# Designing an antibody Fv against a plasmid stabilization protein

The target is a plasmid stabilization protein from Alphaproteobacteria.

Target sequence: MTYTVIFSFEARMDLADLFDYLAEKAGEDFAQAYIRKIIDHCHRFDMFPRRGTLRDDIEPGLRLVGYRRRATIAFRVEEHTVTIARILYGGKSLGGPDDAEEDDDLL

Starting Fv: VH: EVQLVESGGGLVQPGGSLRLSCAASGYFFSFNLMNWVRQAPGKGLEWMGWIFTYDGDTIYADSVKGRFTFSLDTSKSTAYLQMNSLRAEDTAVYYCARGPRIRGLRYWGQGTLVTVSS VL: DIQMTQSPSSLSASVGDRVTITCKASQNINNLLAWYQQKPGKAPKALIYSGSSLQSGVPYRFSGSGSGTDFTLTISSLQPEDFATYYCQQLWSYPWTFGQGTKVEIK

Modelled complex:
Amino acid sequence: MTYTVIFSFEARMDLADLFDYLAEKAGEDFAQAYIRKIIDHCHRFDMFPRRGTLRDDIEPGLRLVGYRRRATIAFRVEEHTVTIARILYGGKSLGGPDDAEEDDDLL
Amino acid sequence: EVQLVESGGGLVQPGGSLRLSCAASGYFFSFNLMNWVRQAPGKGLEWMGWIFTYDGDTIYADSVKGRFTFSLDTSKSTAYLQMNSLRAEDTAVYYCARGPRIRGLRYWGQGTLVTVSS
Amino acid sequence: DIQMTQSPSSLSASVGDRVTITCKASQNINNLLAWYQQKPGKAPKALIYSGSSLQSGVPYRFSGSGSGTDFTLTISSLQPEDFATYYCQQLWSYPWTFGQGTKVEIK
């Protein structure tokens, strides 16, 4: 059974914010490659999407999975769809831009 | 050296249609929010909405929803604004502007004037 | 819609003056507020993001402060090139509304 992977409105904003940040820190070539890889990784949730840590304490049905130790993908699985809810970078927790620990660890 | 260049402005009669272009260069086109902002003569700025340059998803301000449509041609690194059922109050300079939610609208084109008059 | 109200609508000042412009949101916008400068016949130029962060290349005489509903743009020592119209914009809730503008004129 294959799921349709869709990006929420908030996840699209997260991607645009992340691209802008990475392009400034590490250049556009790095930024576009990183964003493309995250998007491709999210699309592989079309198979066996019930992965990661279930966080019903945040929102019912929310799951979190790490990506390359720098990003967290928050998503939900429904009958025929996987909705990417958020893409959080740099150890950001939910909801806010409270984490300003940018440094050069993009390496 | 992000560059945005609007074109397609001009004089149009009420009820008419016009398509504006925003050609982007000097950067990677995808993964951006491309905003449209207008400014009536002698007035302030009005945000009209954005299009996400990766998948074409859109948000419109209520003032233009239903009459105006954003679109993309990614092969040309160009965003479009289709304006239909134009009214005198749509007379403005139209800007495209790139920027995400956190850092705001960092890059602007020079603007193109649309005049709606009989 | 979130209404953004700038004060004053216009002001006259001399080179070297400290200039303060305020922007009040009709509801809490956290810190998602940007400031722009616009000269006649030109596109706006971004100055401040997230309430207080300076855009790259903007002189240090510009600063932003505030959060929630009340925000301030300060020019510590006005220069000849600073005579322009200034706009705030909230990016918290759609539509991403601008303030009505503040015109800074030479005395």
């Amino acid at each position: 059974m294959t799921y349709t992977v869709i990006f929420s409105f908030e996840a699209r904003m997260d991607l645009a914010d992340l691209f802008d940040y990475l392009a400034e820190k590490a250049g556009e070539d790095f930024a576009q490659a990183y964003i493309r890889k995250i998007i491709d990784h999210c699309h592989r949730f079309d198979m066996f999407p019930r992965r990661g840590t279930l966080r019903d304490d945040i929102e019912p049905g929310l799951r979190l999975v790490g990506y390359r130790r720098r990003a967290t993908i928050a998503f939900r699985v429904e009958e025929h769809t996987v909705t990417i809810a958020r893409i959080l970078y740099g150890g950001k927790s939910l909801g806010g831009p409270d984490d300003a620990e940018e440094d050069d660890d993009l390496l | 050296e992000v560059q945005l260049v609007e074109s397609g402005g001009g004089l149009v009669q009420p009820g008419g249609s016009l398509r504006l272009s925003c050609a982007a260069s000097g950067y990677f086109f995808s993964f951006n929010l491309m905003n449209w902002v207008r400014q009536a003569p002698g007035k302030g700025l009005e945000w009209m909405g954005w299009i996400f340059t990766y998948d074409g998803d859109t948000i419109y301000a209520d003032s233009v929803k239903g009459r105006f449509t954003f679109s993309l041609d990614t092969s040309k690194s160009t965003a479009y604004l289709q304006m239909n059922s134009l009214r005198a109050e749509d007379t403005a300079v139209y800007y495209c502007a790139r920027g995400p939610r956190i850092r705001g609208l960092r890059y602007w084109g020079q603007g193109t004037l649309v005049t709606v008059s009989s | 819609d979130i209404q953004m109200t700038q004060s004053p609508s216009s002001l006259s000042a001399s080179v070297g003056d400290r200039v303060t412009i305020t922007c009040k949101a009709s509801q809490n916008i956290n810190n998602l507020l940007a400031w722009y400068q616009q000269k006649p016949g030109k596109a706006p130029k971004a100055l401040i993001y997230s309430g207080s962060s300076l855009q790259s290349g903007v002189p240090y005489r510009f600063s932003g402060s505030g959060s929630g509903t009340d925000f301030t743009l300060t020019i510590s020592s006005l220069q000849p090139e600073d005579f322009a119209t200034y706009y705030c914009q909230q990016l918290w809730s759609y539509p991403w509304t601008f303030g009505q503008g503040t015109k800074v004129e030479i005395k």

All structures and binding effects here are computed predictions, not measurements. Numbering is sequential along each chain; H: and L: mark the binder's heavy and light chains, and unprefixed residues belong to the target.

## H:Asn32→Asp and H:Asp57→Glu

Problem: True or false: these replacements change the starting design's binding very little.

Solution: False; predicted binding improves. In CDR-H2, the longer H:Glu57 keeps the salt bridge to Arg12 and also reaches Phe9. In CDR-H1, H:Asp32 rests against Phe19, which asparagine only grazed. H:Phe28 loses contacts, but H:Tyr27 and H:Arg98 engage Glu28. Either replacement could be responsible. This variant becomes the parent, the best design so far and the basis for comparison.

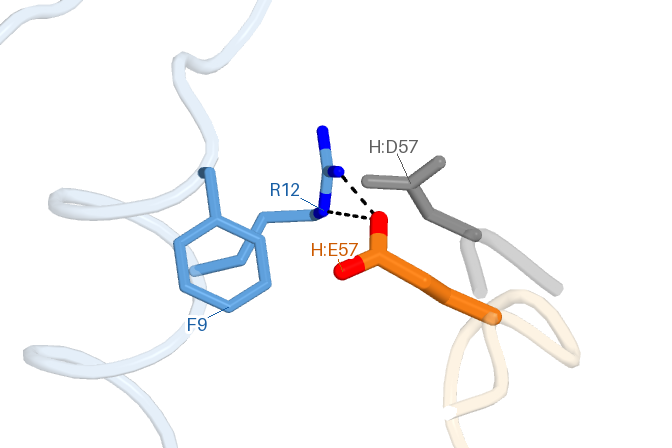
H:Asp57→Glu beside Phe9 and Arg12, with the old side chain gray, the new one orange and target residues blue. Each close-up shows one of several predicted models, with close polar atoms joined by dashes; the text counts only contacts that most of the models share.

## H:Phe28→His, H:Phe31→Lys, H:Asp55→Asn and L:Ser56→Thr

Problem: After these replacements, does the Fv bind more or less avidly?

Solution: Far less avidly, the prediction suggests, and no reliable pose emerges. In the parent, H:Phe31 lies against a patch including Phe19, Ile35 and Ile39, while H:Asp55 pairs with Arg12. Putting charge on that greasy patch and removing it opposite Arg12 are both plausible costs.

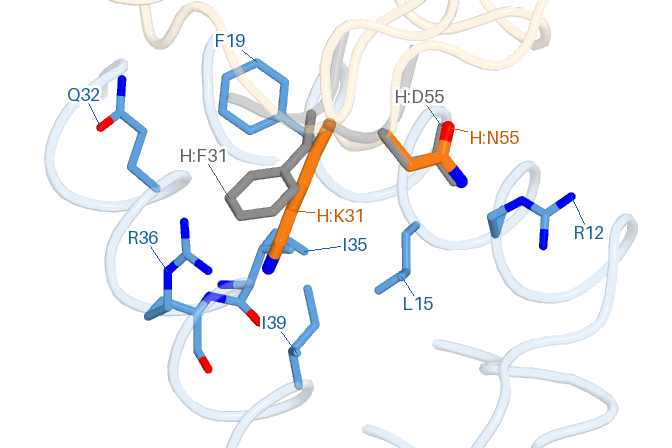
H:Phe31→Lys and H:Asp55→Asn laid onto the parent's pose, near Arg12, Phe19, Ile35 and Ile39.

## H:Arg101→Val and H:Arg103→Ser

Problem: Is this pair likely to strengthen binding?

Solution: No, it is predicted to weaken it greatly. In the parent's CDR-H3, H:Arg101 forms a salt bridge with Glu10, and H:Arg103 another with Glu24. Short, neutral side chains presumably suit this acidic surface poorly, though the variant cannot be placed with confidence.

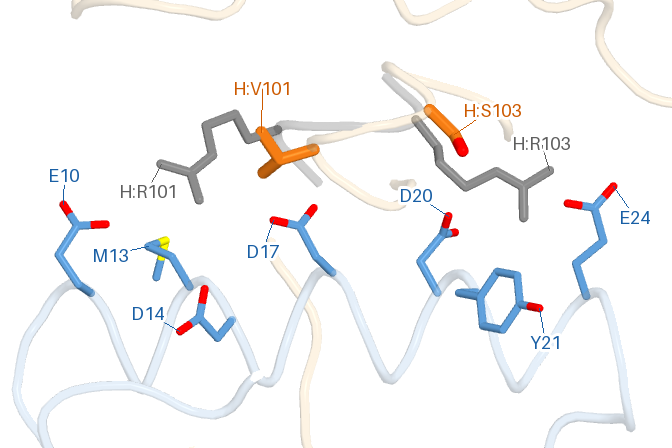
H:Arg101→Val and H:Arg103→Ser laid onto the parent's pose, near Glu10, Asp17, Asp20 and Glu24.

## H:Arg103→Leu

Problem: True or false: compared with the parent, this replacement changes binding very little.

Solution: False; predicted binding deteriorates sharply, leaving no dependable pose. Arginine lies against Asp20 and pairs with Glu24. Leucine offers these carboxylates neither charge nor side-chain hydrogen bonds, which may explain the loss.

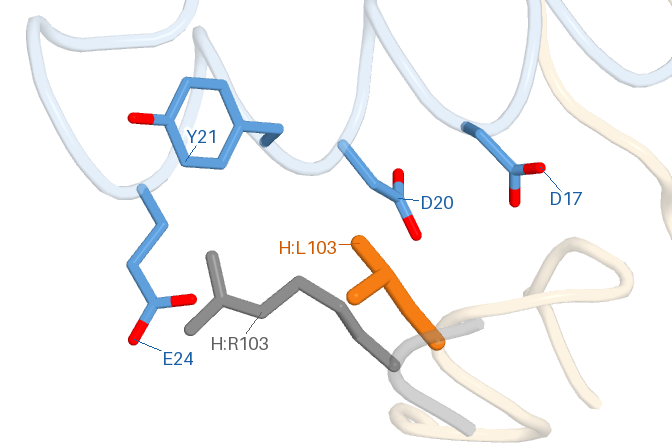
H:Arg103→Leu with Asp17, Asp20, Tyr21 and Glu24.

## H:Asp32→Asn, H:Phe52→Leu, H:Glu57→Ser and H:Ile102→Arg

Problem: Does this variant bind more or less avidly than the parent?

Solution: Much less avidly, as modelled. H:Asn32 loosens from Phe19, H:Leu52 no longer reaches Ala16, and H:Ser57 leaves Phe9 and trades the Arg12 salt bridge for a hydrogen bond. H:Arg102 abandons Asp17 for the target's Asp98, and the pose shifts. No single replacement can be blamed.

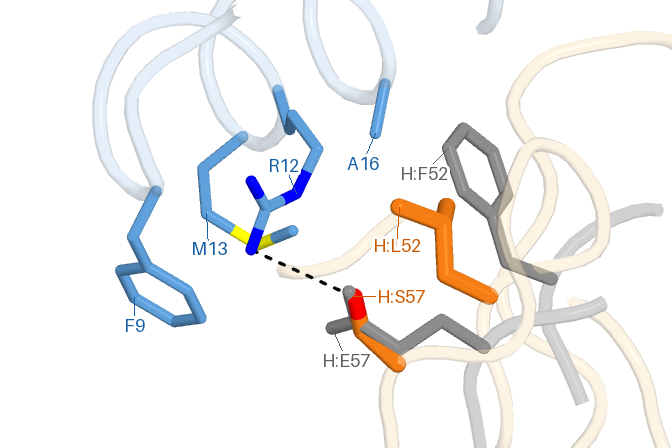
H:Phe52→Leu and H:Glu57→Ser with Phe9, Arg12, Met13 and Ala16.

## H:Trp50→Ile and H:Pro100→Ser

Problem: Are these replacements likely to strengthen binding?

Solution: No, they are expected to weaken it. In CDR-H2, tryptophan covers Phe9 and Met13, whereas isoleucine only brushes Met13. In CDR-H3, H:Ser100 gains a hydrogen bond to Asp20 but loses Ala16. New polar contacts apparently fail to repay the lost nonpolar packing.

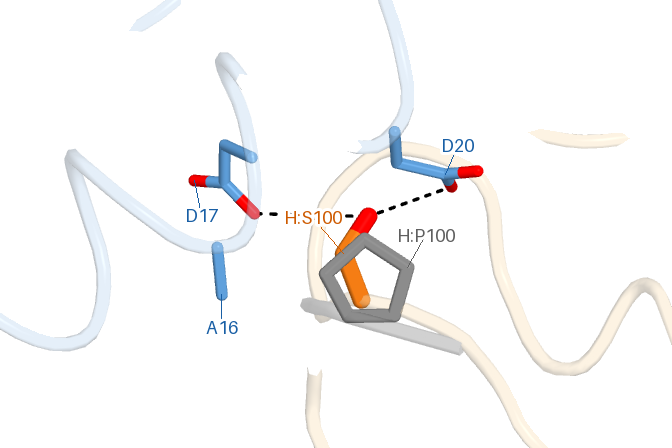
H:Pro100→Ser with Ala16, Asp17 and Asp20, the parent laid onto the variant's pose.

## H:Phe28→Leu and H:Arg101→Asn

Problem: True or false: this pair leaves binding much as it is in the parent.

Solution: False; computed binding deteriorates. H:Leu28 settles against Phe19, Glu28 and Gln32, but its CDR-H1 neighbours lose their contacts with those same residues. H:Asn101 touches Met13 and hydrogen-bonds to Asp17, yet gives up the Glu10 salt bridge. Either the lost charge or the rearranged loop contacts could matter.

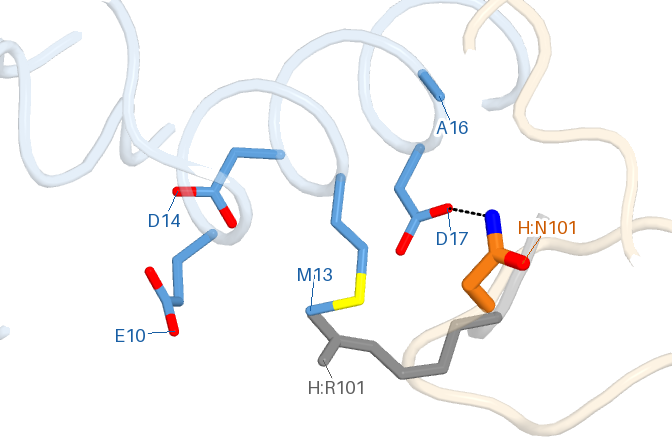
H:Arg101→Asn with Glu10, Met13, Asp14 and Asp17.

## H:Pro100→Arg

Problem: After this replacement, does the Fv bind more or less avidly?

Solution: Far less avidly, by prediction, with no trustworthy pose. Proline nestles against Ala16, Asp17 and Asp20. Despite the nearby acids, arginine is probably too bulky for this close approach to the helix.

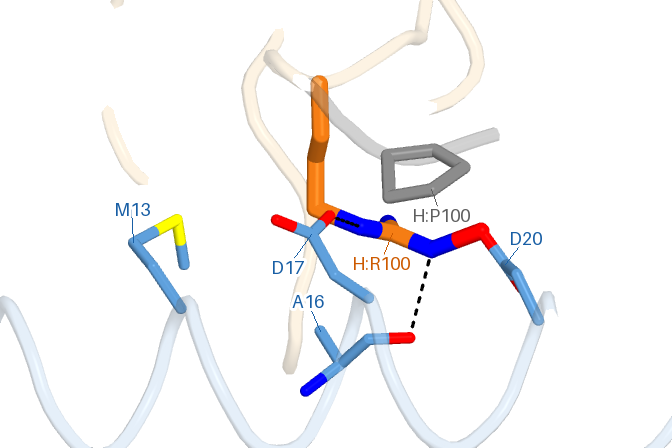
H:Pro100→Arg with Met13, Ala16, Asp17 and Asp20.

## H:Leu33→Gly

Problem: Is this replacement likely to strengthen binding?

Solution: No, modelled binding weakens. This CDR-H1 leucine covers Met13 and Ala16, while glycine scarcely reaches Ala16. H:Tyr27, H:Ser30 and H:Asp32 also lose contacts as H:Phe28 gains some, suggesting that leucine both supplies hydrophobic packing and steadies the loop.

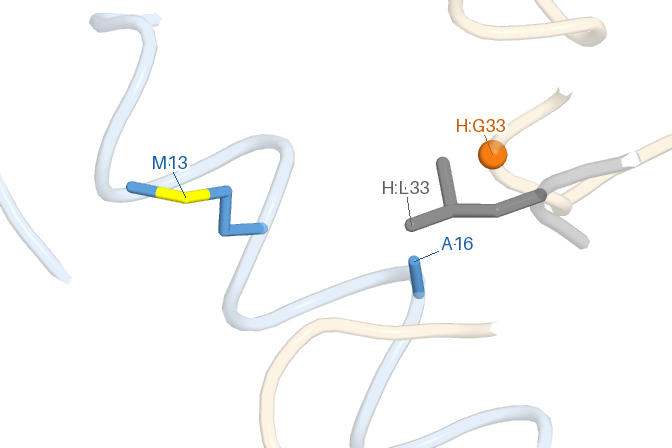
H:Leu33→Gly with Met13 and Ala16.

## H:Pro100→Glu and H:Arg106→Trp

Problem: True or false: these replacements make little difference to binding.

Solution: False; predicted binding deteriorates greatly, and the pose is uncertain. Glutamate would bring negative charge to proline's place beside Asp17 and Asp20. Tryptophan cannot keep H:Arg106's salt bridges to Asp20 and Glu24. Both plausibly clash with the needs of this acidic stretch.

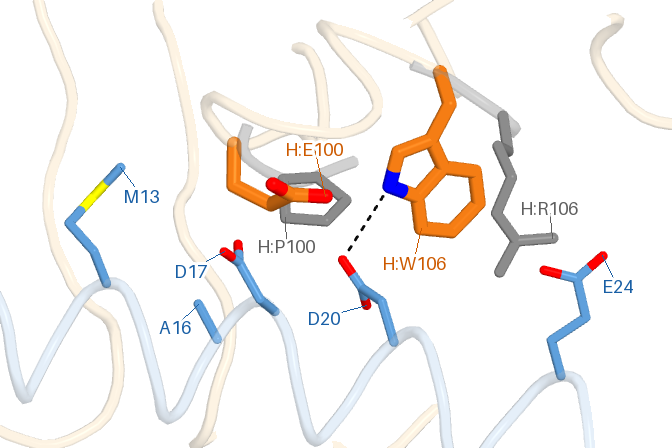
H:Pro100→Glu and H:Arg106→Trp with Ala16, Asp17, Asp20 and Glu24.

## H:Asp32→Gly and H:Trp50→Phe

Problem: With this pair, does the Fv bind more or less avidly?

Solution: Less avidly, it seems from the prediction. H:Phe50 preserves aromatic contact with Phe9 and Met13, but H:Gly32 loses Phe19, and the bridge from H:Arg98 to Glu28 disappears. A looser CDR-H1 may be the cause, although the smaller ring could contribute.

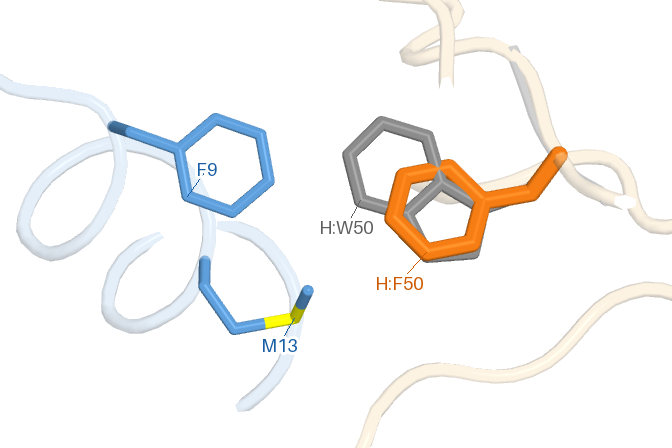
H:Trp50→Phe with Phe9 and Met13, the parent laid onto the variant's pose.

## H:Arg103→Gln

Problem: Is this replacement likely to strengthen binding?

Solution: Yes, stronger binding is predicted. Glutamine forfeits the Glu24 salt bridge but stays against Asp20 and hydrogen-bonds to the backbone of Asp17. H:Arg98 gains a bridge to Asp20, while H:Arg101 loses its backbone hydrogen bond to Asp17. Set beside the leucine result, this suggests that hydrogen bonding matters more here than positive charge. The variant becomes the parent.

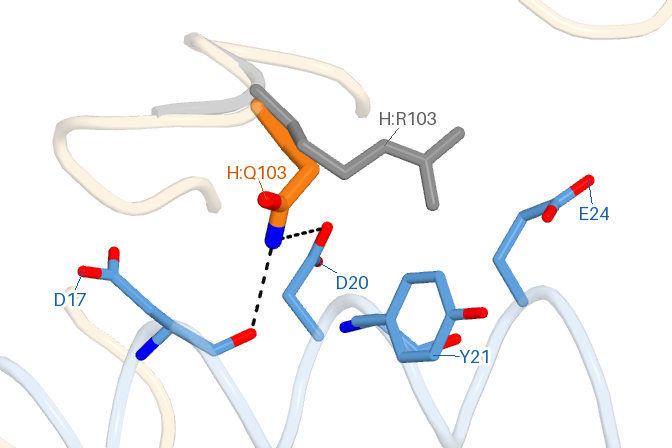
H:Arg103→Gln with Asp17, Asp20, Tyr21 and Glu24.

## H:Phe28→Lys, H:Phe52→Asn, H:Pro100→Ala and L:Trp92→Phe

Problem: True or false: this variant binds much like the new parent.

Solution: False; computed binding improves. H:Ala100 keeps Ala16 and gains a backbone hydrogen bond to Asp20, perhaps using the amide hydrogen that proline lacks. H:Lys28 loses a backbone hydrogen bond to Gln32, H:Asn52 largely withdraws from Arg12 and Ala16, and L:92 has no lasting target contact before or after. Meanwhile, H:Phe31 moves from Phe19 toward Arg12 and Leu15. These mixed changes do not clearly explain the gain. All four replacements pass into the parent.

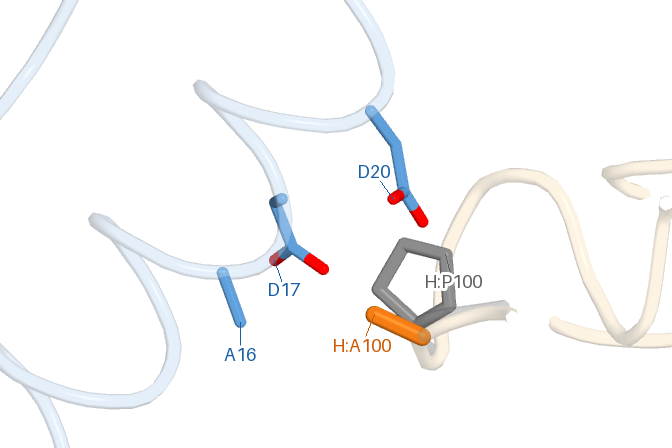
H:Pro100→Ala with Ala16, Asp17 and Asp20.

## H:Arg98→Tyr and H:Arg101→Lys

Problem: After these replacements, does the Fv bind more or less avidly?

Solution: Much less avidly, according to the prediction, and no convincing pose is found. In the parent, H:Arg98 lies on Phe19 and pairs with Glu28, while H:Arg101 bridges Glu10, Asp14 and Asp17. Tyrosine removes a charge, and lysine may not span the acidic cluster as arginine's broad guanidinium does.

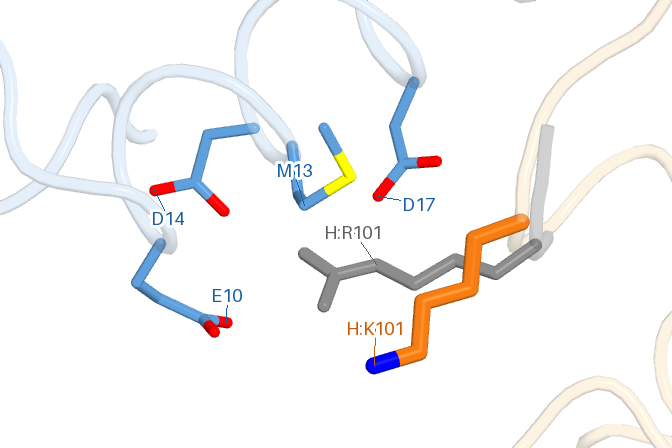
H:Arg101→Lys laid onto the parent's pose, near Glu10, Met13, Asp14 and Asp17.

## H:Met34→Ile

Problem: Is this replacement likely to strengthen binding?

Solution: No, it is predicted to be roughly neutral. Neither hydrophobic side chain at this CDR-H1 position makes sustained contact with the target, which probably explains why. The parent is retained.

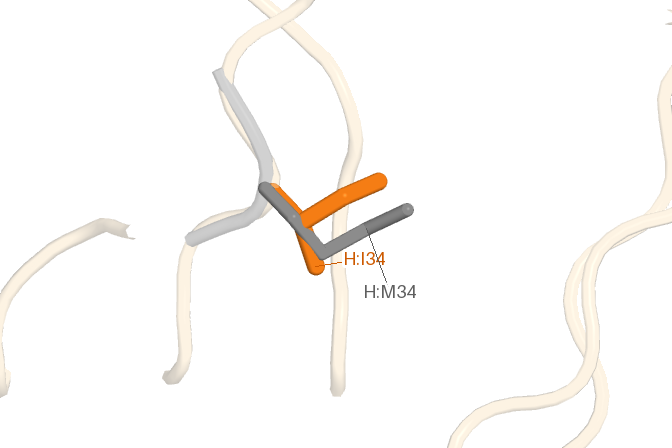
H:Met34→Ile, with no target residue close enough to draw.

## The best design and what the target wants

The best design carries H:Phe28→Lys, H:Asn32→Asp, H:Phe52→Asn, H:Asp57→Glu, H:Pro100→Ala, H:Arg103→Gln and L:Trp92→Phe. Its interface is confidently modelled, and it is predicted to bind far better than the start.

Final Fv: VH: EVQLVESGGGLVQPGGSLRLSCAASGYKFSFDLMNWVRQAPGKGLEWMGWINTYDGETIYADSVKGRFTFSLDTSKSTAYLQMNSLRAEDTAVYYCARGARIQGLRYWGQGTLVTVSS VL: DIQMTQSPSSLSASVGDRVTITCKASQNINNLLAWYQQKPGKAPKALIYSGSSLQSGVPYRFSGSGSGTDFTLTISSLQPEDFATYYCQQLFSYPWTFGQGTKVEIK

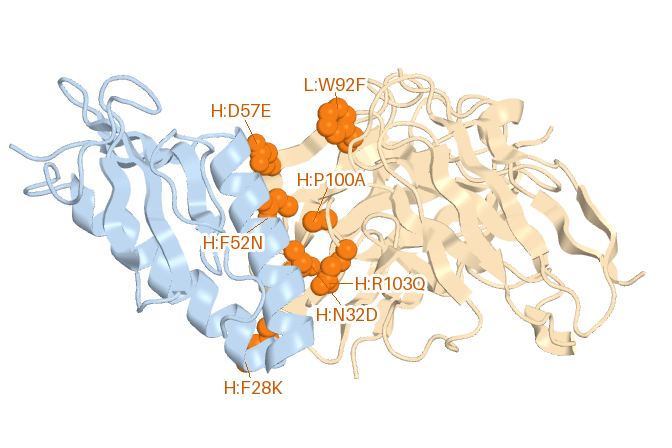
The final complex, with the target pale blue, the binder pale orange and side chains that differ from the start as orange spheres.

The predictions favor hydrophobic cover for the nonpolar parts of this helical site: H:Phe31 against Leu15, Ile35 and Ile39, H:Leu33 on Ala16, and H:Trp50 over Phe9 and Met13. They also favor complementary charges, with H:Asp55 and H:Glu57 facing Arg12, H:Arg98 facing Glu28, and H:Arg101 among Glu10, Asp14 and Asp17. Except for H:Leu33, these preferences rest on modelled contacts and combined replacements.

Near Asp20, the predictions favor a compact residue such as alanine at H:100 and a long hydrogen-bonding one, especially glutamine, at H:103. They argue against arginine at H:100, leucine at H:103 and glycine at H:33, and more tentatively against an acid at H:100 or any replacement of H:Arg101.